# Designing a minibinder for an anti-sigma factor antagonist

The target is an anti-sigma factor antagonist from an Acidobacteriota bacterium. Its binding site is mostly helical, with a few loop residues, and mixes hydrophobic side chains with threonines and arginines.

Target sequence: MARRHTRLTPKLRGNSVPLSLTACAVGSVTIIRCSGRIVTGAEADGLRRHVSTLLPDCRDIVLHLGSVAFIDSTGMGTLARLLTSARRCGGDVKLCNVTGEILKVLHITRLNTLFQIHESEEAAVSSFSQGMPGRRVARV

Starting binder, 75 residues: NEEEEEEKIFRLIMEALLEAAKEVKKNPSKKERRRYKKQLRKLLKEMRRFIGEEGVDDELLEDVFQKIFKVLESL

Computed backbone of the complex, before any changes:
């Protein structure tokens, strides 16, 4: 069971700011608030592993990127992996609070065309409700 | 099925990256073209590895990878 709130204090000094993840649930939606850097190493691996523990049961995922200062190519690849894995399970990965350099990198890679990007956590969560369970063809 | 859905998503990702490569060619800033070329090459390698790990052997995906690499290198 995912913890509702886990926080690490990010370091703002220097070029090595770890990634801290805080997770909570709103209904069937899991919100992961990311802070720091999504880069090669334990950061990207940790995010990927965390999401892998949620799937397939918790397949409606919001990534809050508002406190993410930097993302490298491994981090971008990780976002694409998460999207693919969630959609394979019939869910989705949606992004919120994407600003600054992160939005620029999403645009340059055109990966912005694959994600729903919402201005707020609330909007992203609501988008899953507006998608209604009947939206999925394979209702069991 | 799940494998068909995954392959569809891979194709969408590769189409996005192809368009990204074409946009880099149009960027008037030489400095930015070099930066984005490097970023896209690394991302393409990450995605190629991911697809291989998933066991997907799709000739169309490999052809698209080669096309994107050639676009990036020929500029």
């Amino acid at each position: 069971m995912a913890r509702r709130h886990t926080r690490l204090t990010p370091k703002l000094r220097g070029n090595s700011v770890p990634l801290s993840l805080t997770a909570c649930a709103v209904g069937s939606v899991t919100i992961i608030r990311c802070s720091g850097r999504i880069v090669t190493g334990a950061e990207a691996d940790g995010l990927r592993r965390h999401v892998s523990t949620l799937l397939p049961d918790c397949r409606d995922i919001v990534l809050h990127l508002g406190s993410v200062a930097f993302i490298d190519s491994t981090g971008m690849g990780t976002l694409a992996r998460l999207l693919t894995s969630a959609r394979r399970c019939g869910g989705d990965v949606k992004l919120c609070n994407v600003t600054g350099e992160i939005l620029k990198v999403l645009h340059i890679t055109r990966l912005n065309t694959l994600f729903q990007i919402h201005e707020s956590e609330e909007a992203a969560v609501s988008s899953f409700s507006q998608g209604m369970p009947g939206r999925r063809v394979a209702r069991v | 099925n799940e494998e068909e859905e995954e392959e569809k998503i891979f194709r969408l990702i590769m189409e996005a990256l192809l368009e990204a490569a074409k946009e880099v060619k149009k960027n008037p800033s030489k400095k930015e073209r070099r930066r984005y070329k490097k970023q896209l090459r690394k991302l393409l390698k990450e995605m190629r590895r991911f697809i291989g790990e998933e066991g997907v052997d799709d000739e169309l995906l490999e052809d698209v990878f080669q096309k994107i690499f050639k676009v990036l290198e020929s500029l």

The binder meets this site with its first two helices. Each trial modifies the parent, meaning the best design so far. Below, residues numbered under 60 are the binder's and those over 70 are the target's. All structures and effects on binding are inferred from computation, not measured.

## Trial 1: Arg2, Glu36, Arg39

With arginine in place of Glu2, glutamate in place of Tyr36 and arginine in place of Gln39, the binder is predicted to hold far more loosely than the parent. All three keep their contacts, and Arg39 adds target Val105 and Thr109, so lost contacts don't explain it. Putting charges beside hydrophobic Ile108 and Val105 may be costly.

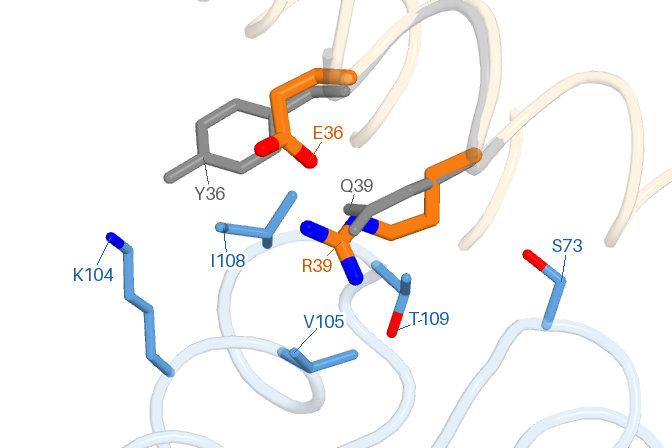
Arg39 and Glu36 near target Ser73, Val105 and Ile108, with old side chains gray, new ones orange and target residues blue. These views use one predicted model apiece and draw its polar contacts as dashes; the text follows the consensus of the predictions, so the two can differ.

## Trial 2: Leu9, Met53, Val54

Our model suggests that leucine in place of Ile9, methionine in place of Glu53 and valine in place of Glu54 greatly hinder recognition. Leu9 adds target Leu83, but the glutamates' salt bridges to Arg81 and Arg88 disappear. Hydrophobic replacements cannot balance those charges, which may outweigh the extra packing.

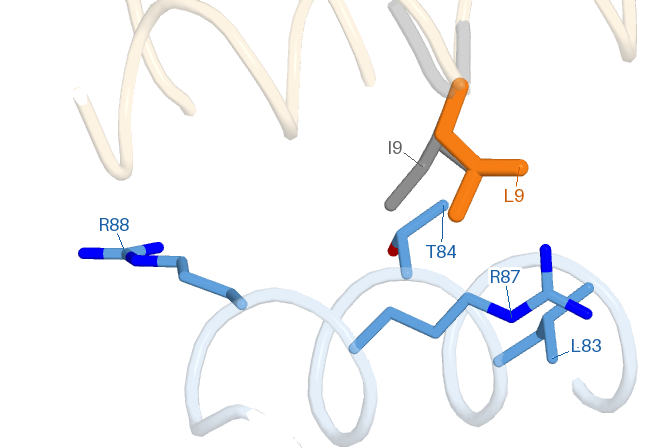
Leucine in place of Ile9, near target Leu83, Thr84 and Arg87.

## Trial 3: Val20, Glu49, Asp53

For valine in place of Ala20, glutamate in place of Arg49 and aspartate in place of Glu53, the predicted effect is strongly unfavorable. No reliable pose emerges, although Glu49 removes a positive charge near target Arg81. Ala20 lies against Thr109 and Arg110, where branched valine may fit poorly.

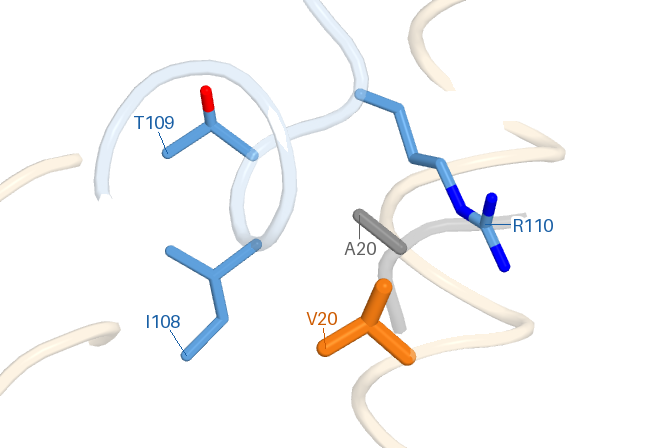
Valine in place of Ala20, near target Thr109 and Arg110.

## Trial 4: Val5, Ser32, Leu46

Here it is valine in place of Glu5, serine in place of Glu32 and leucine in place of Glu46, and predicted binding is far looser. The complex becomes uncertain. Of the original residues, only Glu46 has a substantial contact, including a hydrogen bond to target Thr74 that leucine's side chain cannot make.

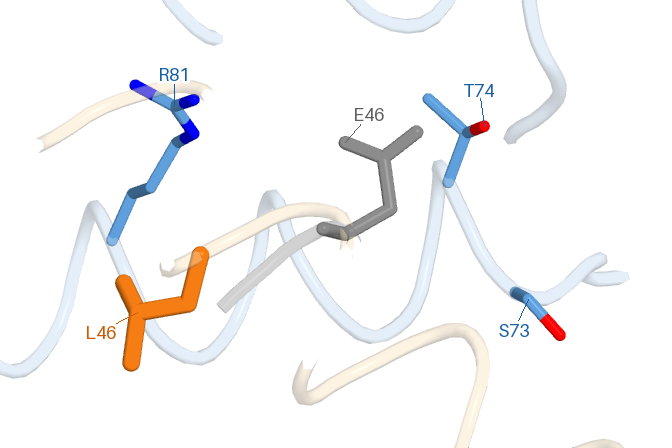
Leucine in place of Glu46, overlaid on the parent's pose near target Thr74 and Arg81.

## Trial 5: Pro20, Lys43, Lys46

Modelling suggests that proline in place of Ala20, lysine in place of Leu43 and lysine in place of Glu46 severely hinder recognition. Again the binder has no dependable placement. Proline can disrupt helix 1, and Lys43 puts a charge where leucine packs against target Met76 and Thr109; either could be responsible.

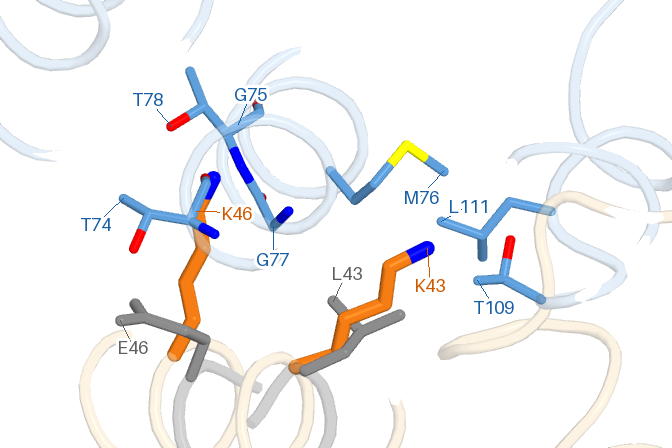
Lys43 and Lys46, overlaid on the parent's pose near target Thr74, Met76 and Thr109.

## Trial 6: Asp23, Phe39, Asn46

For aspartate in place of Glu23, phenylalanine in place of Gln39 and asparagine in place of Glu46, the predicted effect is favorable. Asp23 turns a glancing contact with target Arg110 into a salt bridge. Phe39 trades a hydrogen bond to the Ser73 backbone for packing across Asp72, Ser73, Met76, Val105 and Thr109, a partly hydrophobic patch suited to a ring. Those gains plausibly offset Asn46's reduced contact with Thr74. This design becomes the parent.

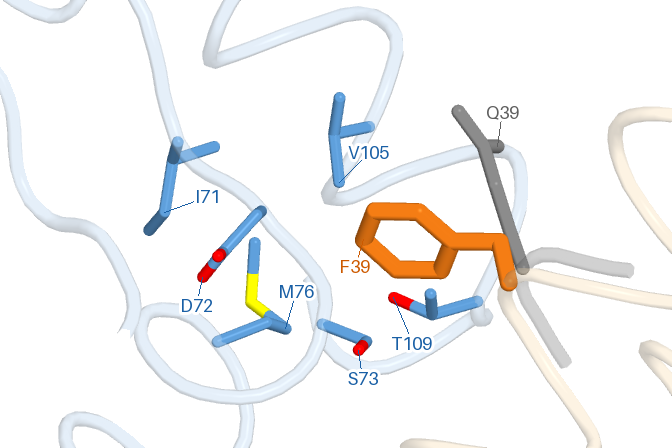
Phenylalanine in place of Gln39, near target Ser73, Met76, Val105 and Thr109.

## Trial 7: Gln6, Thr9, Leu58

With glutamine in place of Glu6, threonine in place of Ile9 and leucine in place of Asp58, the binder is predicted to be tighter. Gln6 exchanges a salt bridge with target Arg88 for hydrogen bonds to Thr84 and Arg88. Thr9 adds Leu83, and Ile13 gains Ala80 and Leu111, suggesting that helix 1 sits more snugly. Position 58, in helix 3, stays off the interface. All three substitutions carry forward.

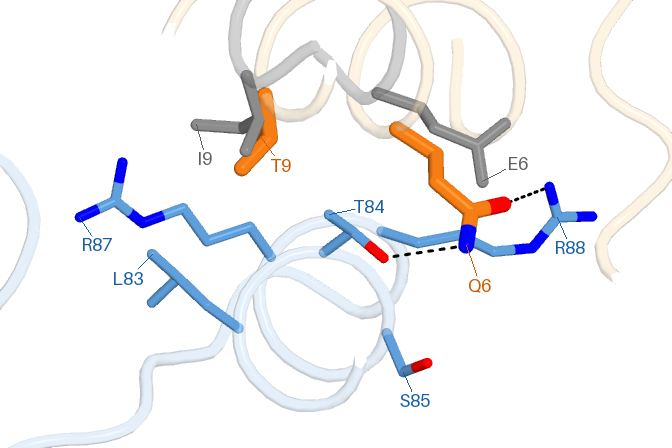
Gln6 and Thr9 near target Leu83, Thr84, Arg87 and Arg88.

## Trial 8: Gly19, Leu20, Ala43

Our model suggests that glycine in place of Glu19, leucine in place of Ala20 and alanine in place of Leu43 badly impair recognition. No convincing pose remains. Glycine removes a side chain that rests on target Arg110, Leu20 may crowd that same loop, and alanine offers Met76 less hydrophobic surface.

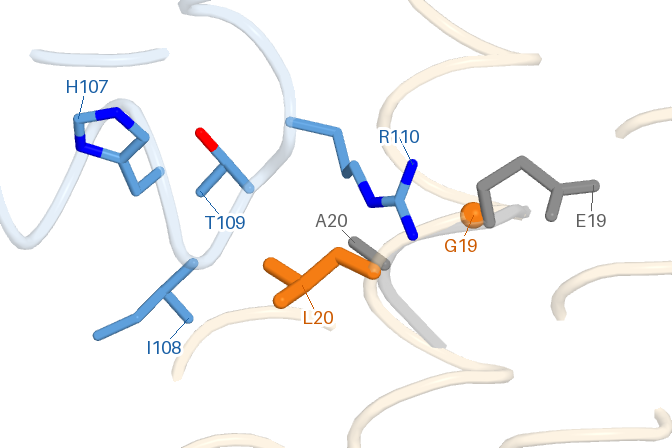
Leu20 and Gly19, overlaid on the parent's pose near target Thr109 and Arg110.

## Trial 9: Ser9, Asp10, Leu54

The computed effect of serine in place of Thr9, aspartate in place of Phe10 and leucine in place of Glu54 is strongly unfavorable. Lacking threonine's methyl group, Ser9 keeps target Thr84 but loses Leu83 and Arg87. Asp10 only grazes Thr84, and Leu54 gives up the parent's salt bridge to Arg81.

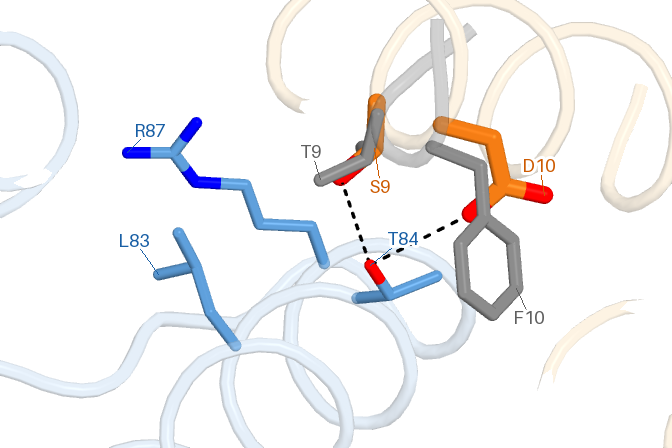
Ser9 and Asp10 near target Leu83, Thr84 and Arg87.

## Trial 10: Ile5, Met6, Asp54

With isoleucine in place of Glu5, methionine in place of Gln6 and aspartate in place of Glu54, predicted binding is about as tight as the parent's. Ile5 still lies against target Arg87 and Arg88, and Asp54 still pairs with Arg81. Met6 keeps glutamine's packing without its hydrogen bonds, so those appear dispensable here. The parent stays.

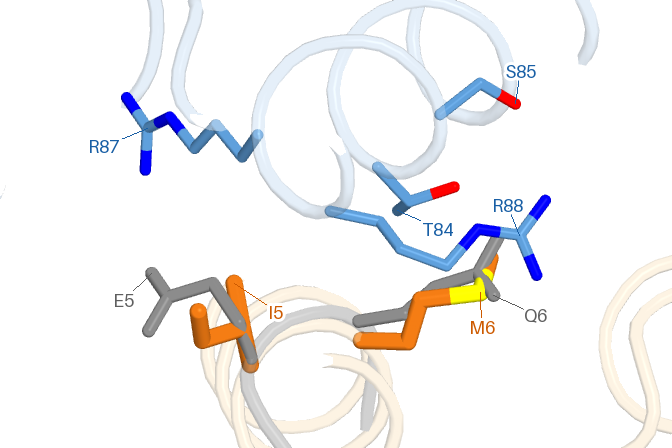
Met6 and Ile5 near target Thr84, Arg87 and Arg88.

## Trial 11: Met40, Tyr50, Gln53

The model suggests that methionine in place of Leu40, tyrosine in place of Phe50 and glutamine in place of Glu53 hinder recognition. Tyr50 gains hydrogen bonds to target Thr84 and Ser85 but leaves Gly77. Met40 largely withdraws from Thr109, and neutral Gln53 loses the Arg81 salt bridge. The new bonds apparently cannot compensate.

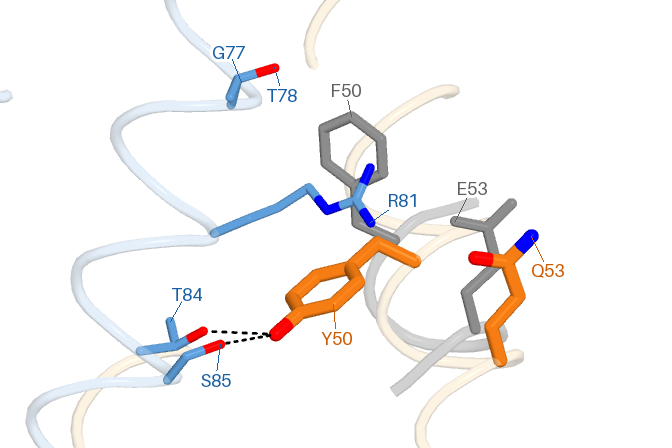
Tyr50 and Gln53 near target Arg81, Thr84 and Ser85.

## Trial 12: Thr3, Gln10, Phe20

For threonine in place of Glu3, glutamine in place of Phe10 and phenylalanine in place of Ala20, the expected effect is unfavorable. Thr3 loses a marginal contact, while Gln10 keeps target Thr84. Phe20 retains Thr109 but swaps Arg110 for Ile108, so a large residue can fit here. Helix 1 sheds contacts elsewhere, perhaps to accommodate it.

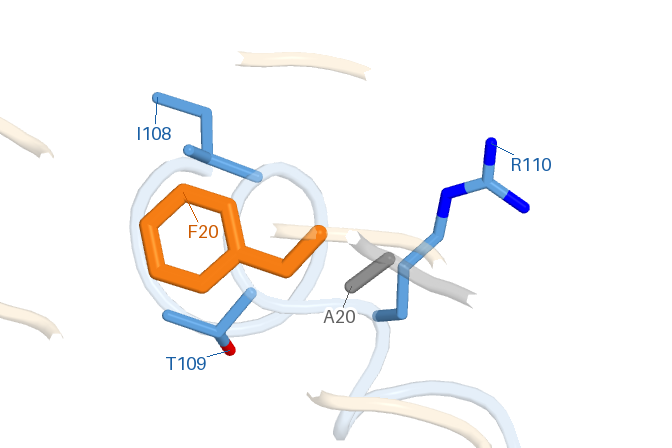
Phenylalanine in place of Ala20, near target Ile108, Thr109 and Arg110.

## Trial 13: Ala12, Ile36, Ile50

This time it is alanine in place of Leu12, isoleucine in place of Tyr36 and isoleucine in place of Phe50, and predicted binding roughly matches the parent's. Ala12 still meets target Leu114, Ile36 meets Ile108, and Ile50 meets Gly77 and Arg81. Nonpolar packing seems sufficient at 36 and 50, without a ring. The parent is retained.

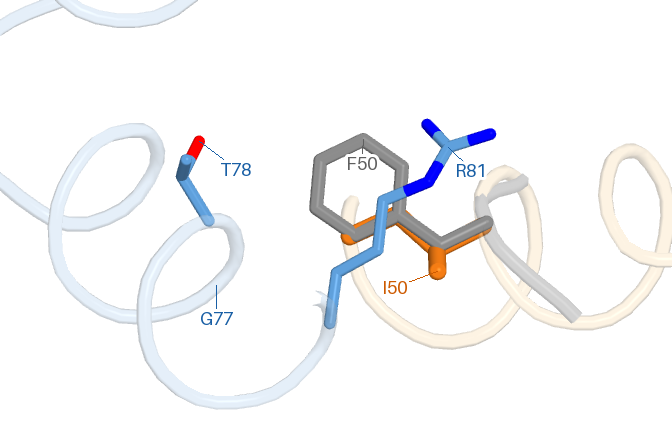
Isoleucine in place of Phe50, near target Gly77 and Arg81.

## Trial 14: Gln5, Arg6, Tyr13

Our model suggests that glutamine in place of Glu5, arginine in place of Gln6 and tyrosine in place of Ile13 greatly weaken recognition. The binder adopts another pose, with none of the three in lasting contact. Tyrosine may be too bulky for the patch of target Ala80, Leu111 and Leu114, and Arg88 could repel Arg6.

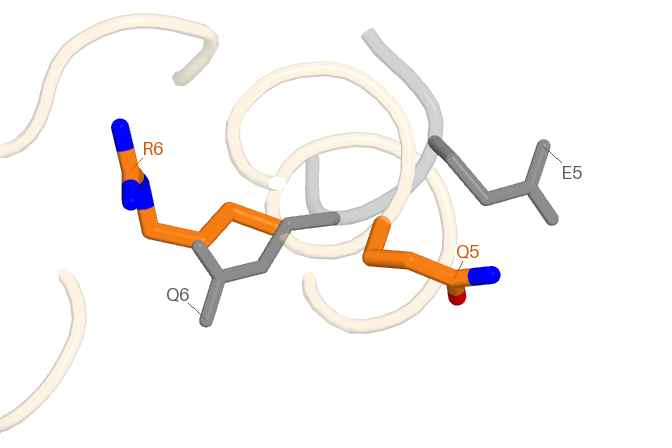
Arg6 and Gln5, with the parent overlaid on the new pose and no target residue close enough to draw.

## Trial 15: Gln17, Asn39, Asp50

The predicted effect of glutamine in place of Leu17, asparagine in place of Phe39 and aspartate in place of Phe50 is highly unfavorable. The model cannot place the binder reliably. Polar groups replace hydrophobic packing against target Leu111, Val105 and Gly77, respectively, probably stripping too much from the interface's core.

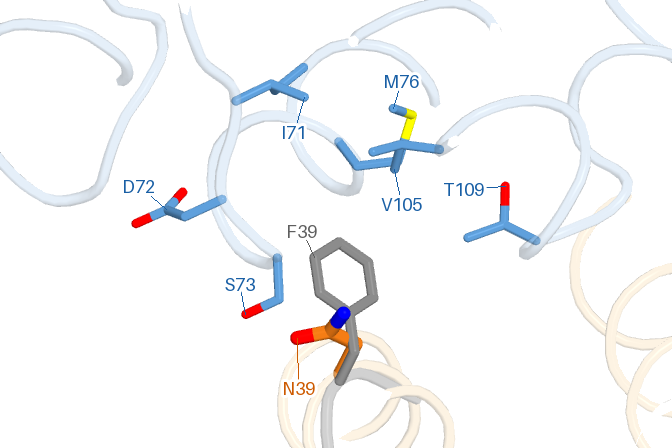
Asparagine in place of Phe39, overlaid on the parent's pose near target Ser73, Val105 and Thr109.

## Trial 16: Asn2, Asp5, Ser13

With asparagine in place of Glu2, aspartate in place of Glu5 and serine in place of Ile13, the binder is expected to be much looser. It docks differently, and the former contacts with target Arg87, Arg88 and the Leu111 patch vanish. Small, polar serine is probably a poor filler for that hydrophobic surface.

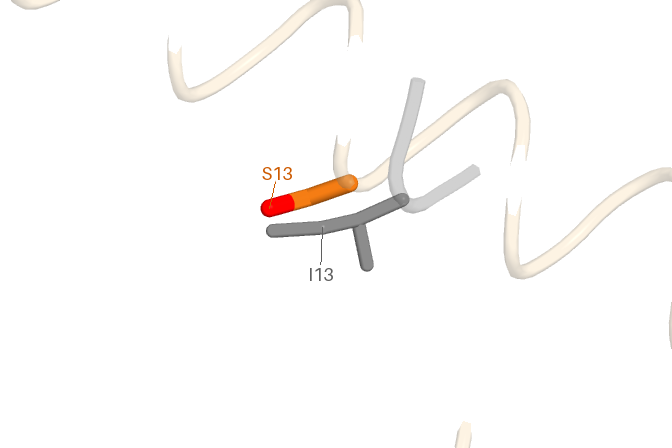
Serine in place of Ile13, with the parent overlaid on the new pose and no target residue within drawing range.

## Trial 17: Leu13, Arg36, Ala43

Modelling suggests that leucine in place of Ile13, arginine in place of Tyr36 and alanine in place of Leu43 sharply reduce recognition. Leu13 loses target Leu111, but so does Ile13 in variants that match the parent. Likelier causes are Ala43 abandoning Met76 and Thr109, and Arg36 bringing charge against Ile108.

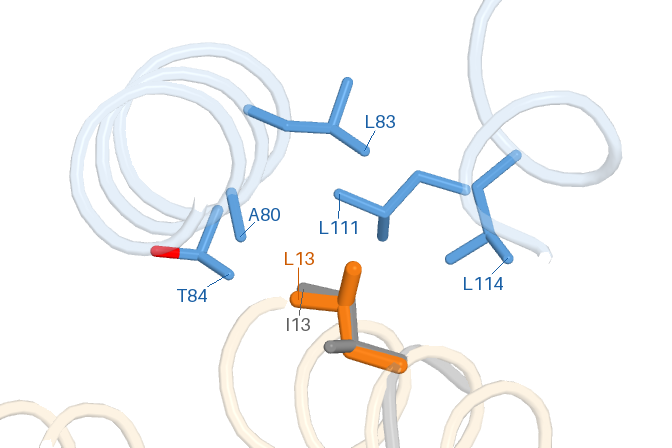
Leucine in place of Ile13, near target Ala80, Leu111 and Leu114.

## Trial 18: Lys2, Ser5, Val16

For lysine in place of Glu2, serine in place of Glu5 and valine in place of Ala16, the predicted effect is about neutral. Val16 keeps target Arg110 and adds Leu111 and Leu114, perhaps offsetting the contacts that positions 2 and 5 lose with Arg87 and Arg88. The parent stands.

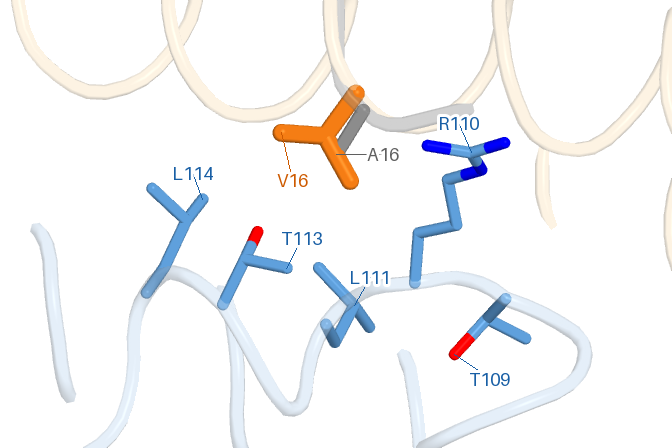
Valine in place of Ala16, near target Arg110, Leu111 and Leu114.

## What this target wants

The best design comes from trial 7 and carries Gln6, Thr9, Asp23, Phe39, Asn46 and Leu58. It is predicted to bind better than the start, with a confidently modelled interface.

Final sequence: NEEEEQEKTFRLIMEALLEAAKDVKKNPSKKERRRYKKFLRKLLKNMRRFIGEEGVDLELLEDVFQKIFKVLESL

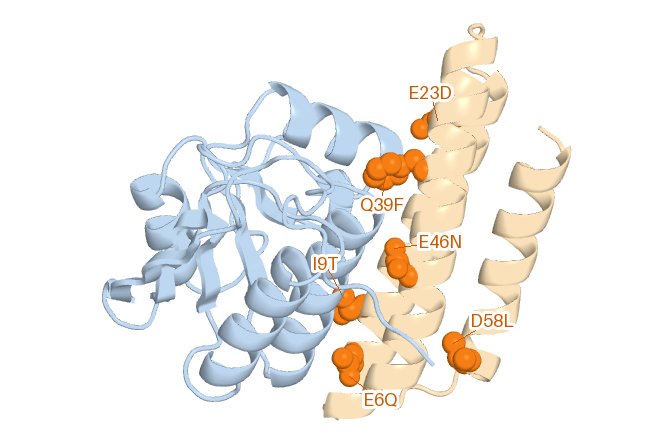
The final complex, with the target pale blue, the binder pale orange and substituted side chains as orange spheres.

Because substitutions come in threes, preferences at single positions are inferences. The predictions favor a hydrophobic core: binder Ile13 and Leu17 around target Leu111, Phe39 against Val105, and Leu43 against Met76. Positions 36 and 50 suit aromatic or aliphatic packing, while alanine remains the best-supported choice at 20.

Around that core, they favor acidic side chains at 23 for target Arg110 and at 53 and 54 for Arg81. Gln6 and Thr9 suit the Thr84 region, and Asn46 hydrogen-bonds to Thr74 in the final model. Positions 2 and 5 appear more forgiving.

The predictions argue against charges at 36, 39 or 43, shrinking Leu43, putting tyrosine or serine at 13, and neutralizing the partners of Arg81.